User: The target is a heavy-metal-associated domain-containing protein from Candidatus Faeciplasma.

Target sequence: MLFSPGKTETLCVEGMKCAHCKKSVENAAVGVKGVKKAEAELSGGVLTLTIDKDAPEAVLDEVVAAVNACGFKAHR

Starting nanobody, numbered sequentially: DVQLVESGGGLVQPGGSLRLSCAASESIAGIKFLAWYRQGPGEQRELVAVINDASMTYYADSVKGRFTISRDNAKNMVYLLMSNLRPEDTAVYYCNRLAAEPWGQGTQVTVSS

Predicted structure:
Amino acid sequence: MLFSPGKTETLCVEGMKCAHCKKSVENAAVGVKGVKKAEAELSGGVLTLTIDKDAPEAVLDEVVAAVNACGFKAHR
Amino acid sequence: DVQLVESGGGLVQPGGSLRLSCAASESIAGIKFLAWYRQGPGEQRELVAVINDASMTYYADSVKGRFTISRDNAKNMVYLLMSNLRPEDTAVYYCNRLAAEPWGQGTQVTVSS
């Protein structure tokens, strides 16, 4: 069983075309309090988040807002 | 440890406009994401608008096209220009760094005919 020190959530992100886009999305996501780690996949348009165990569900909506404020189209 | 103080709320008729202000106690130039939230009667606080450090923006669907968030790093101010206001926009409005605590007192906006 893979162990993670937080909880894992995923989001869909459109508009990632290159490695620079991947990094921008990851940087936006980790800028949200409660997000420990963010890993974006270009091929699938998936953003995988490691979030503090006690983080409120609103954190996901705030990650969506942060990523979209950078010019991408994120959604649950 | 930035403190943010909201102002500019009031009573307005449907279709009206208001500009909310948010004054920071110290420089906001290094703050990546600043946001406006609102909380209506009996509702949970919801995100309304976000602006990043390059002035790129995101809006909730319910306010898109009617509200404009802006920031003035030189004056340490964040603004929310609200146009074409509706009764459902009635709420206490809060300014904060995205996903941060604590919350200020907010500023009441009441849209009523």

All structures and binding effects here are model predictions, not experimental findings.

Is V50L/Y58L likely to make the binder stickier toward the target?

Expert: No, likely less sticky. In the binder's CDR2, Y58 rests against target A65, N68 and A69, while V50 only grazes the two alanines. Leucine may cover that helical surface less well than a broad ring, but the variant has no reliable pose, and either mutation could be responsible.

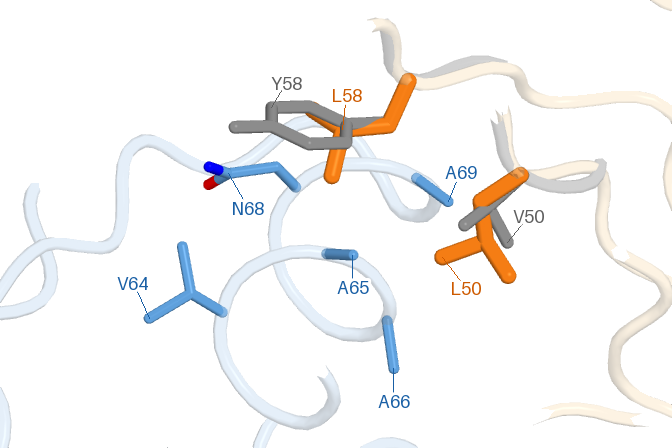
V50L/Y58L overlaid on the earlier pose, with old side chains in gray, new ones in orange and target residues, including A65, N68 and A69, in blue. Throughout, dashed lines are the polar contacts of just the one model drawn; the text follows the consensus of the predictions, so the two can differ.

User: I'm thinking about A99F for the binder. Worth it?

Expert: Probably not; binding is predicted to fall. A99 in CDR3 sits against target E62. A bulky, nonpolar ring may fit poorly beside that acidic residue, though where it would lie is uncertain.

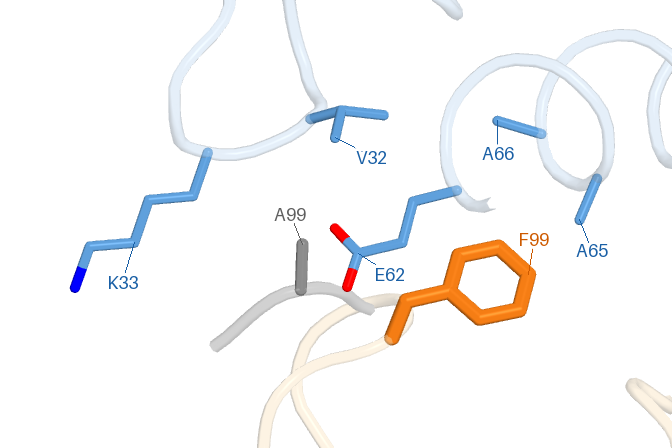
A99F with target V32, K33 and E62.

User: Can Y58I/L98N out-bind the baseline?

Expert: No, it is predicted to fall far short. Besides losing the ring at 58, the binder gives up L98 in CDR3, which nestles against target E62 and A66. No dependable pose emerges, but polar asparagine is plausibly a poor substitute for that nonpolar packing.

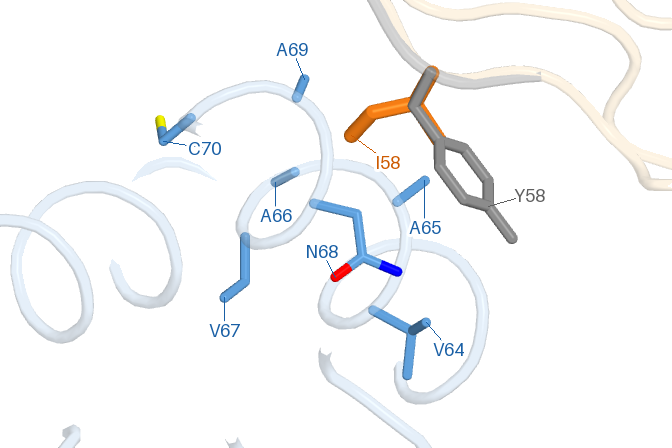
Y58I overlaid on the earlier pose, with target A65, N68 and A69.

User: Is F33L/L98F good or bad news for binding?

Expert: Bad news, according to the prediction. F33 in the binder's CDR1 covers target A28, A66 and C70, and binder L98 also meets A66. Both replacements remain hydrophobic, which suggests that shape matters too, although the new contacts are unresolved.

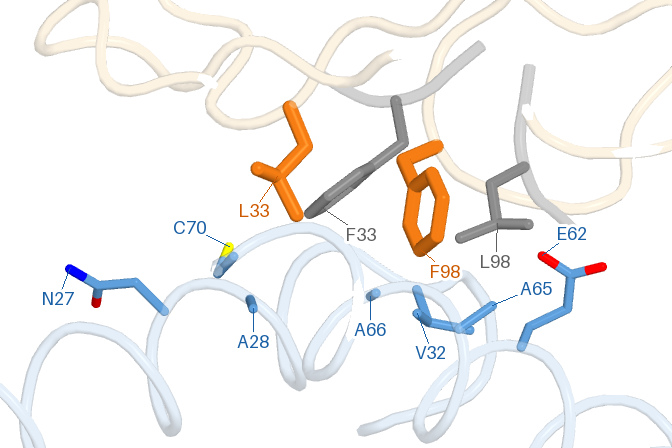
F33L/L98F with target A28, E62, A66 and C70.

User: Is the Y58L/L98Q variant a stronger binder?

Expert: No, it is predicted to be much weaker. Binder Y58 and L98 both lean on the target helix running from E62 to A69, and this variant cannot be placed with confidence. As with Y58I/L98N, a smaller side chain at 58 and an amide at 98 may remove too much packing.

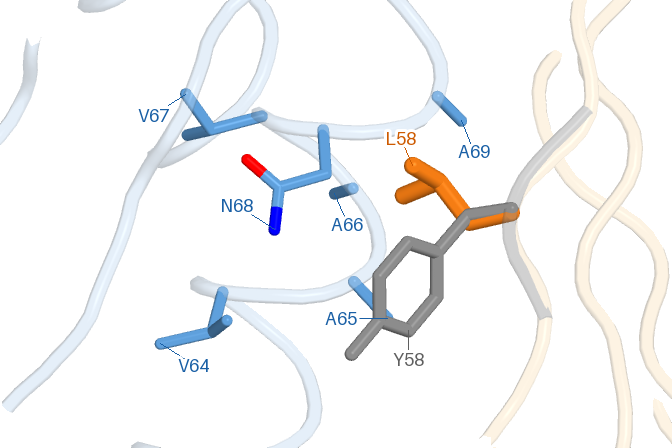
Y58L overlaid on the earlier pose, with target A65, N68 and A69.

User: How would T57A/A100W change the binder's engagement with the target?

Expert: It strengthens predicted engagement, so this variant becomes the baseline. In CDR3, A100 has no steady partner, whereas W100 reaches target K33, probably because a large ring can lie along lysine's hydrocarbon stem. In CDR2, T57 skims target N68 and A69, and A57 skims only A69. The new contact is a plausible explanation, but neither mutation is tested alone.

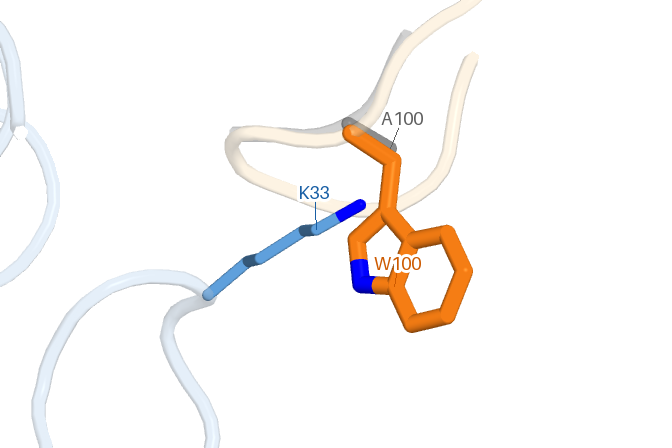
A100W with target K33.

User: Is V50T/N52M likely to make the binder stickier?

Expert: No, likely far less sticky. In the baseline's CDR2, V50 presses on target A65 and N52 hydrogen-bonds to the backbone of target A69. Methionine cannot replace that bond, and threonine brings a hydroxyl to a nonpolar contact. Either could hurt, but there is no trustworthy pose to check.

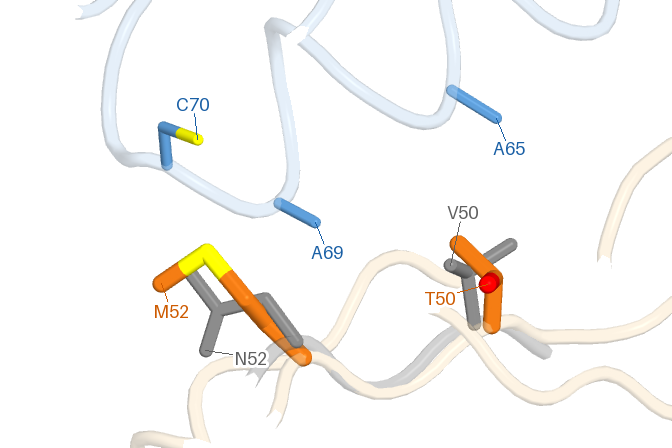
V50T/N52M with target A65, A69 and C70.

User: What about V50I/N52D? Worth it?

Expert: Probably not; a large drop in binding is predicted, with no clear pose. If binder N52 donates its hydrogen bond to the carbonyl of target A69, charged aspartate could not do the same despite its similar shape. Isoleucine at binder position 50 might also crowd target A65.

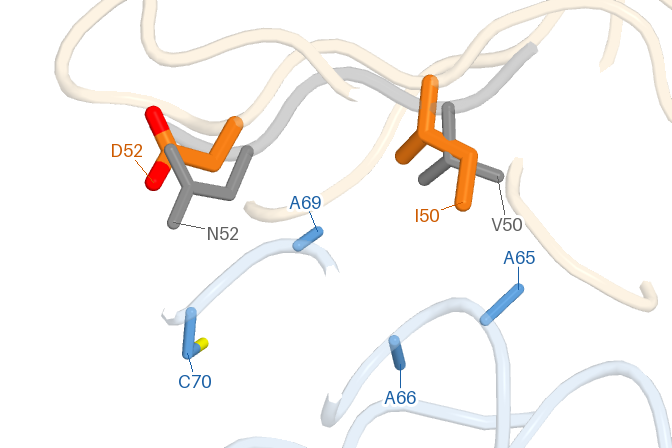
V50I/N52D with target A65, A66, A69 and C70.

User: Can A57T/Y58D out-bind the baseline?

Expert: No, it is expected to fall short. The binder regains its original threonine at 57, where alanine only brushes target A69, and loses the ring over target A65, N68 and A69. The new arrangement is uncertain, but a short, charged aspartate seems ill suited to covering alanines.

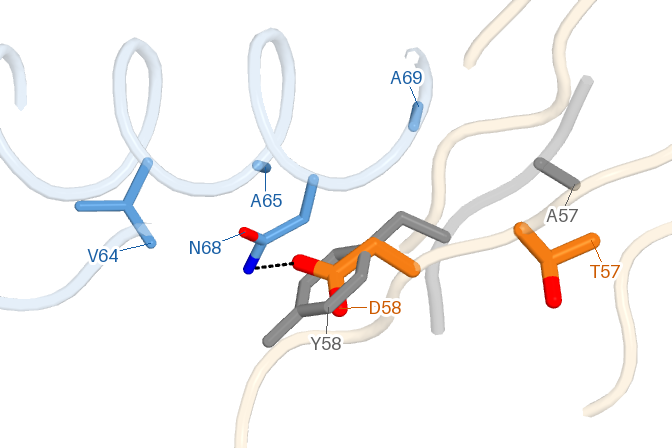
A57T/Y58D with target A65, N68 and A69.

User: Is F33D/M56W good or bad news for binding?

Expert: Very bad news, as modelled. Binder F33 and M56, the latter in CDR2, together cover target A28, A66, A69 and C70. Burying aspartate on this nonpolar patch would probably be costly, and tryptophan may not fit where flexible methionine does. The variant has no reliable pose, and the two effects cannot be separated.

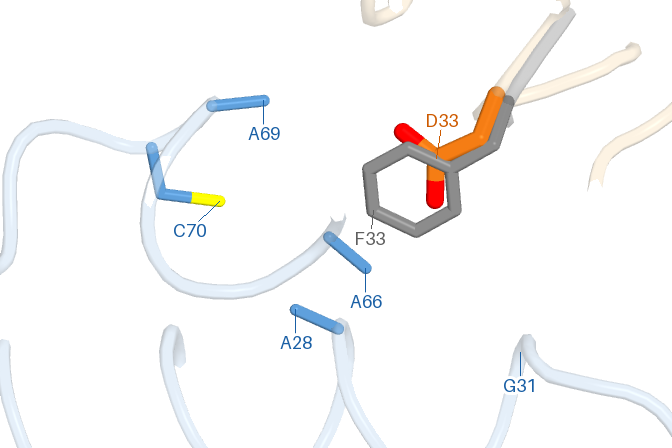
F33D with target A28, G31, A66 and C70.

User: Is the Y58W variant a stronger binder?

Expert: Yes, it is predicted to be stronger, and Y58W joins T57A/A100W in the baseline. Like tyrosine, W58 lies on target A65, N68 and A69, and its larger ring probably covers them more fully. Binder framework residue L47 also gains a contact with target E62, suggesting a small adjustment in fit.

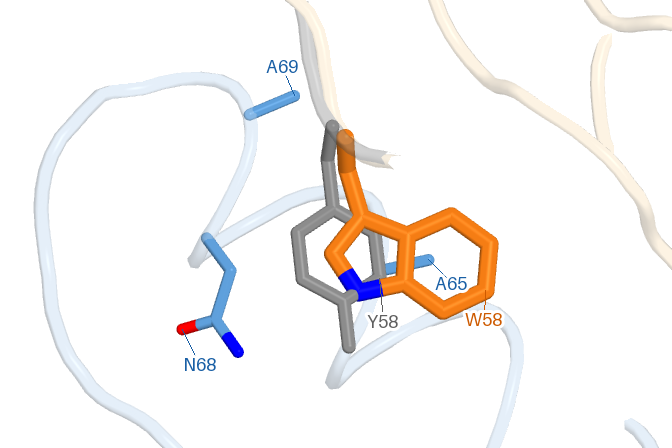
Y58W with target A65, N68 and A69.

User: How would A57S change engagement with the target?

Expert: It leaves predicted engagement about the same, so the baseline keeps A57. Alanine grazes target A69, while serine grazes both N68 and A69. So little contact probably gives the added hydroxyl little to gain or disturb.

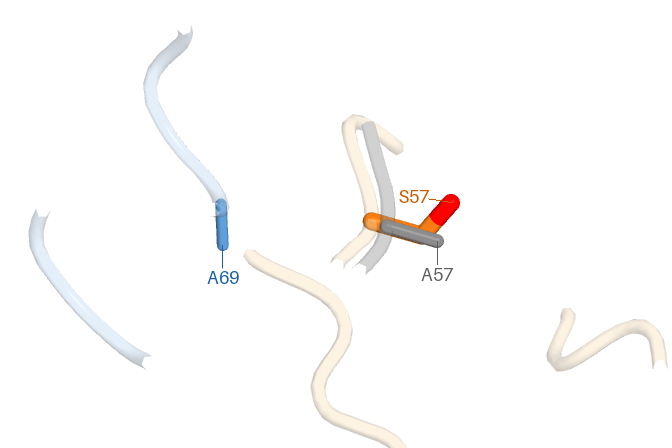
A57S with target A69.

User: Is W58K/L98V likely to make the binder stickier?

Expert: No, likely much less sticky. Lysine replaces the broad ring over target A65, N68 and A69 with a flexible, charged chain, and valine may be too short to reach target E62 and A66 as leucine does. Both explanations are tentative, since the variant's placement is unresolved.

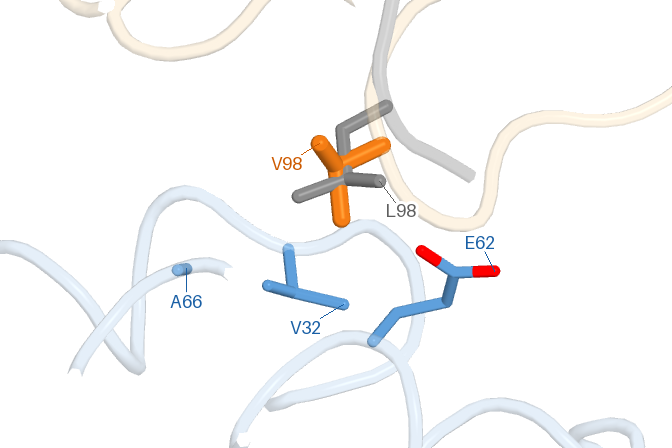
L98V with target V32, E62 and A66.

User: I'm thinking about A99Q/E101G. Worth it?

Expert: Probably, yes. A large gain in binding is predicted, and both mutations enter the baseline. Their own contacts do not explain it: binder residue 99 touches target K33 before and after, and residue 101 has no steady partner in either design.

The gains appear elsewhere in CDR3. Binder L98 forms a backbone-to-backbone hydrogen bond with target K33, and W100 now rests on target P56 and A58. Glycine may let the loop settle differently, and removing an acid may ease repulsion from target E62, but Q99 could contribute too.

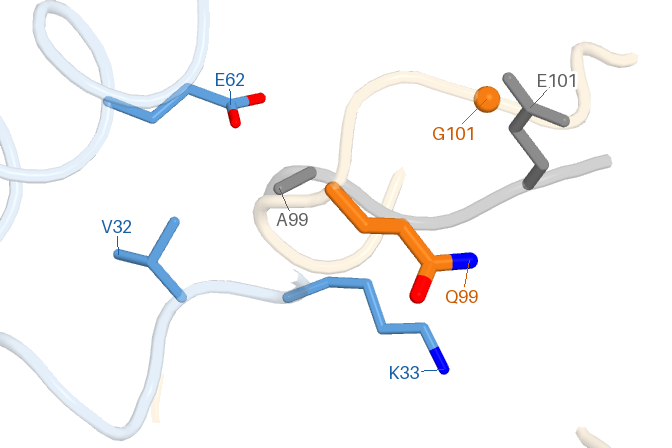
A99Q/E101G with target V32, K33 and E62.

User: Can F33L/V50I out-bind the baseline?

Expert: No, it falls far short in the prediction. Binder F33 now spans target A28, G31, A66 and C70, while V50 lightly touches target A65 and A69. Leucine may cover that patch less well than a flat ring, and isoleucine may add unwanted bulk. No firm pose supports either idea, and neither mutation is tested alone.

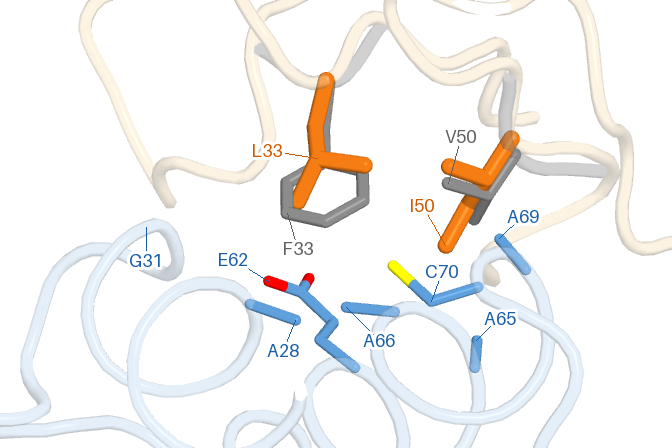
F33L/V50I with target A28, G31, A65, A66, A69 and C70.

User: Is L98K good or bad news for binding?

Expert: It is predicted to be very bad news. Binder L98 fits among target V32, E62 and A66, with its backbone bonded to target K33. Lysine might seem a natural partner for E62, yet the variant has no convincing pose. This single mutation suggests that the site needs nonpolar packing more than an opposite charge.

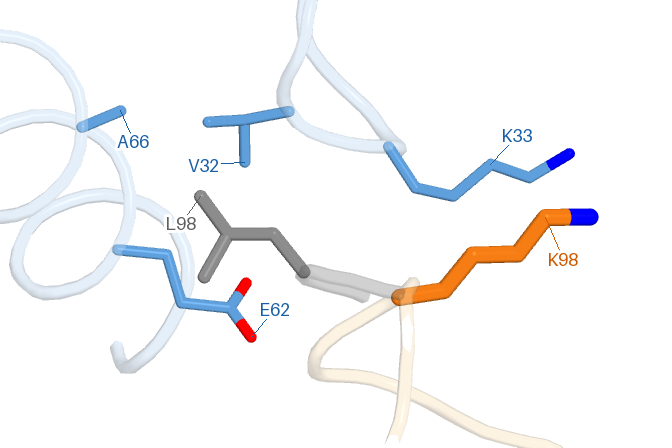
L98K overlaid on the earlier pose, with target V32, K33, E62 and A66.

User: Which design comes out best overall?

Expert: The one carrying T57A/Y58W/A99Q/A100W/E101G, which has a confidently modelled interface and is predicted to bind far better than the start.

Final sequence: DVQLVESGGGLVQPGGSLRLSCAASESIAGIKFLAWYRQGPGEQRELVAVINDASMAWYADSVKGRFTISRDNAKNMVYLLMSNLRPEDTAVYYCNRLQWGPWGQGTQVTVSS

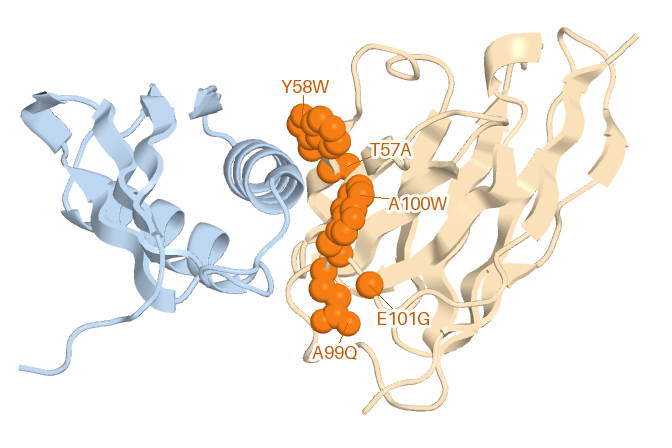
The whole final complex, with the target in pale blue, the binder in pale orange and side chains that differ from the start as orange spheres.

User: What does this target want from a binder?

Expert: The predictions favor broad, hydrophobic side chains over its alanine-rich helices. Binder F33 covers target A28, G31, A66 and C70, with M56 alongside on target A69 and C70. At binder position 58, tryptophan is preferred to tyrosine against target A65, N68 and A69. From the framework, Y37 hydrogen-bonds to target E62 and L47 rests against it.

In CDR3, they favor leucine at 98, tucked against target V32, E62 and A66 and bonded through its backbone to target K33. With Q99 and G101 flanking it, binder W100 reaches target P56, A58 and E62, and its backbone hydrogen-bonds to E62. Binder position 57 is peripheral and accepts alanine or serine.

The clearest things to avoid are lysine at binder position 98 and phenylalanine at 99, each predicted to weaken binding alone. Losing the ring at 33 or 58, making other changes at 98, or replacing V50, N52 or M56 also fares poorly, though that evidence comes only from paired mutations.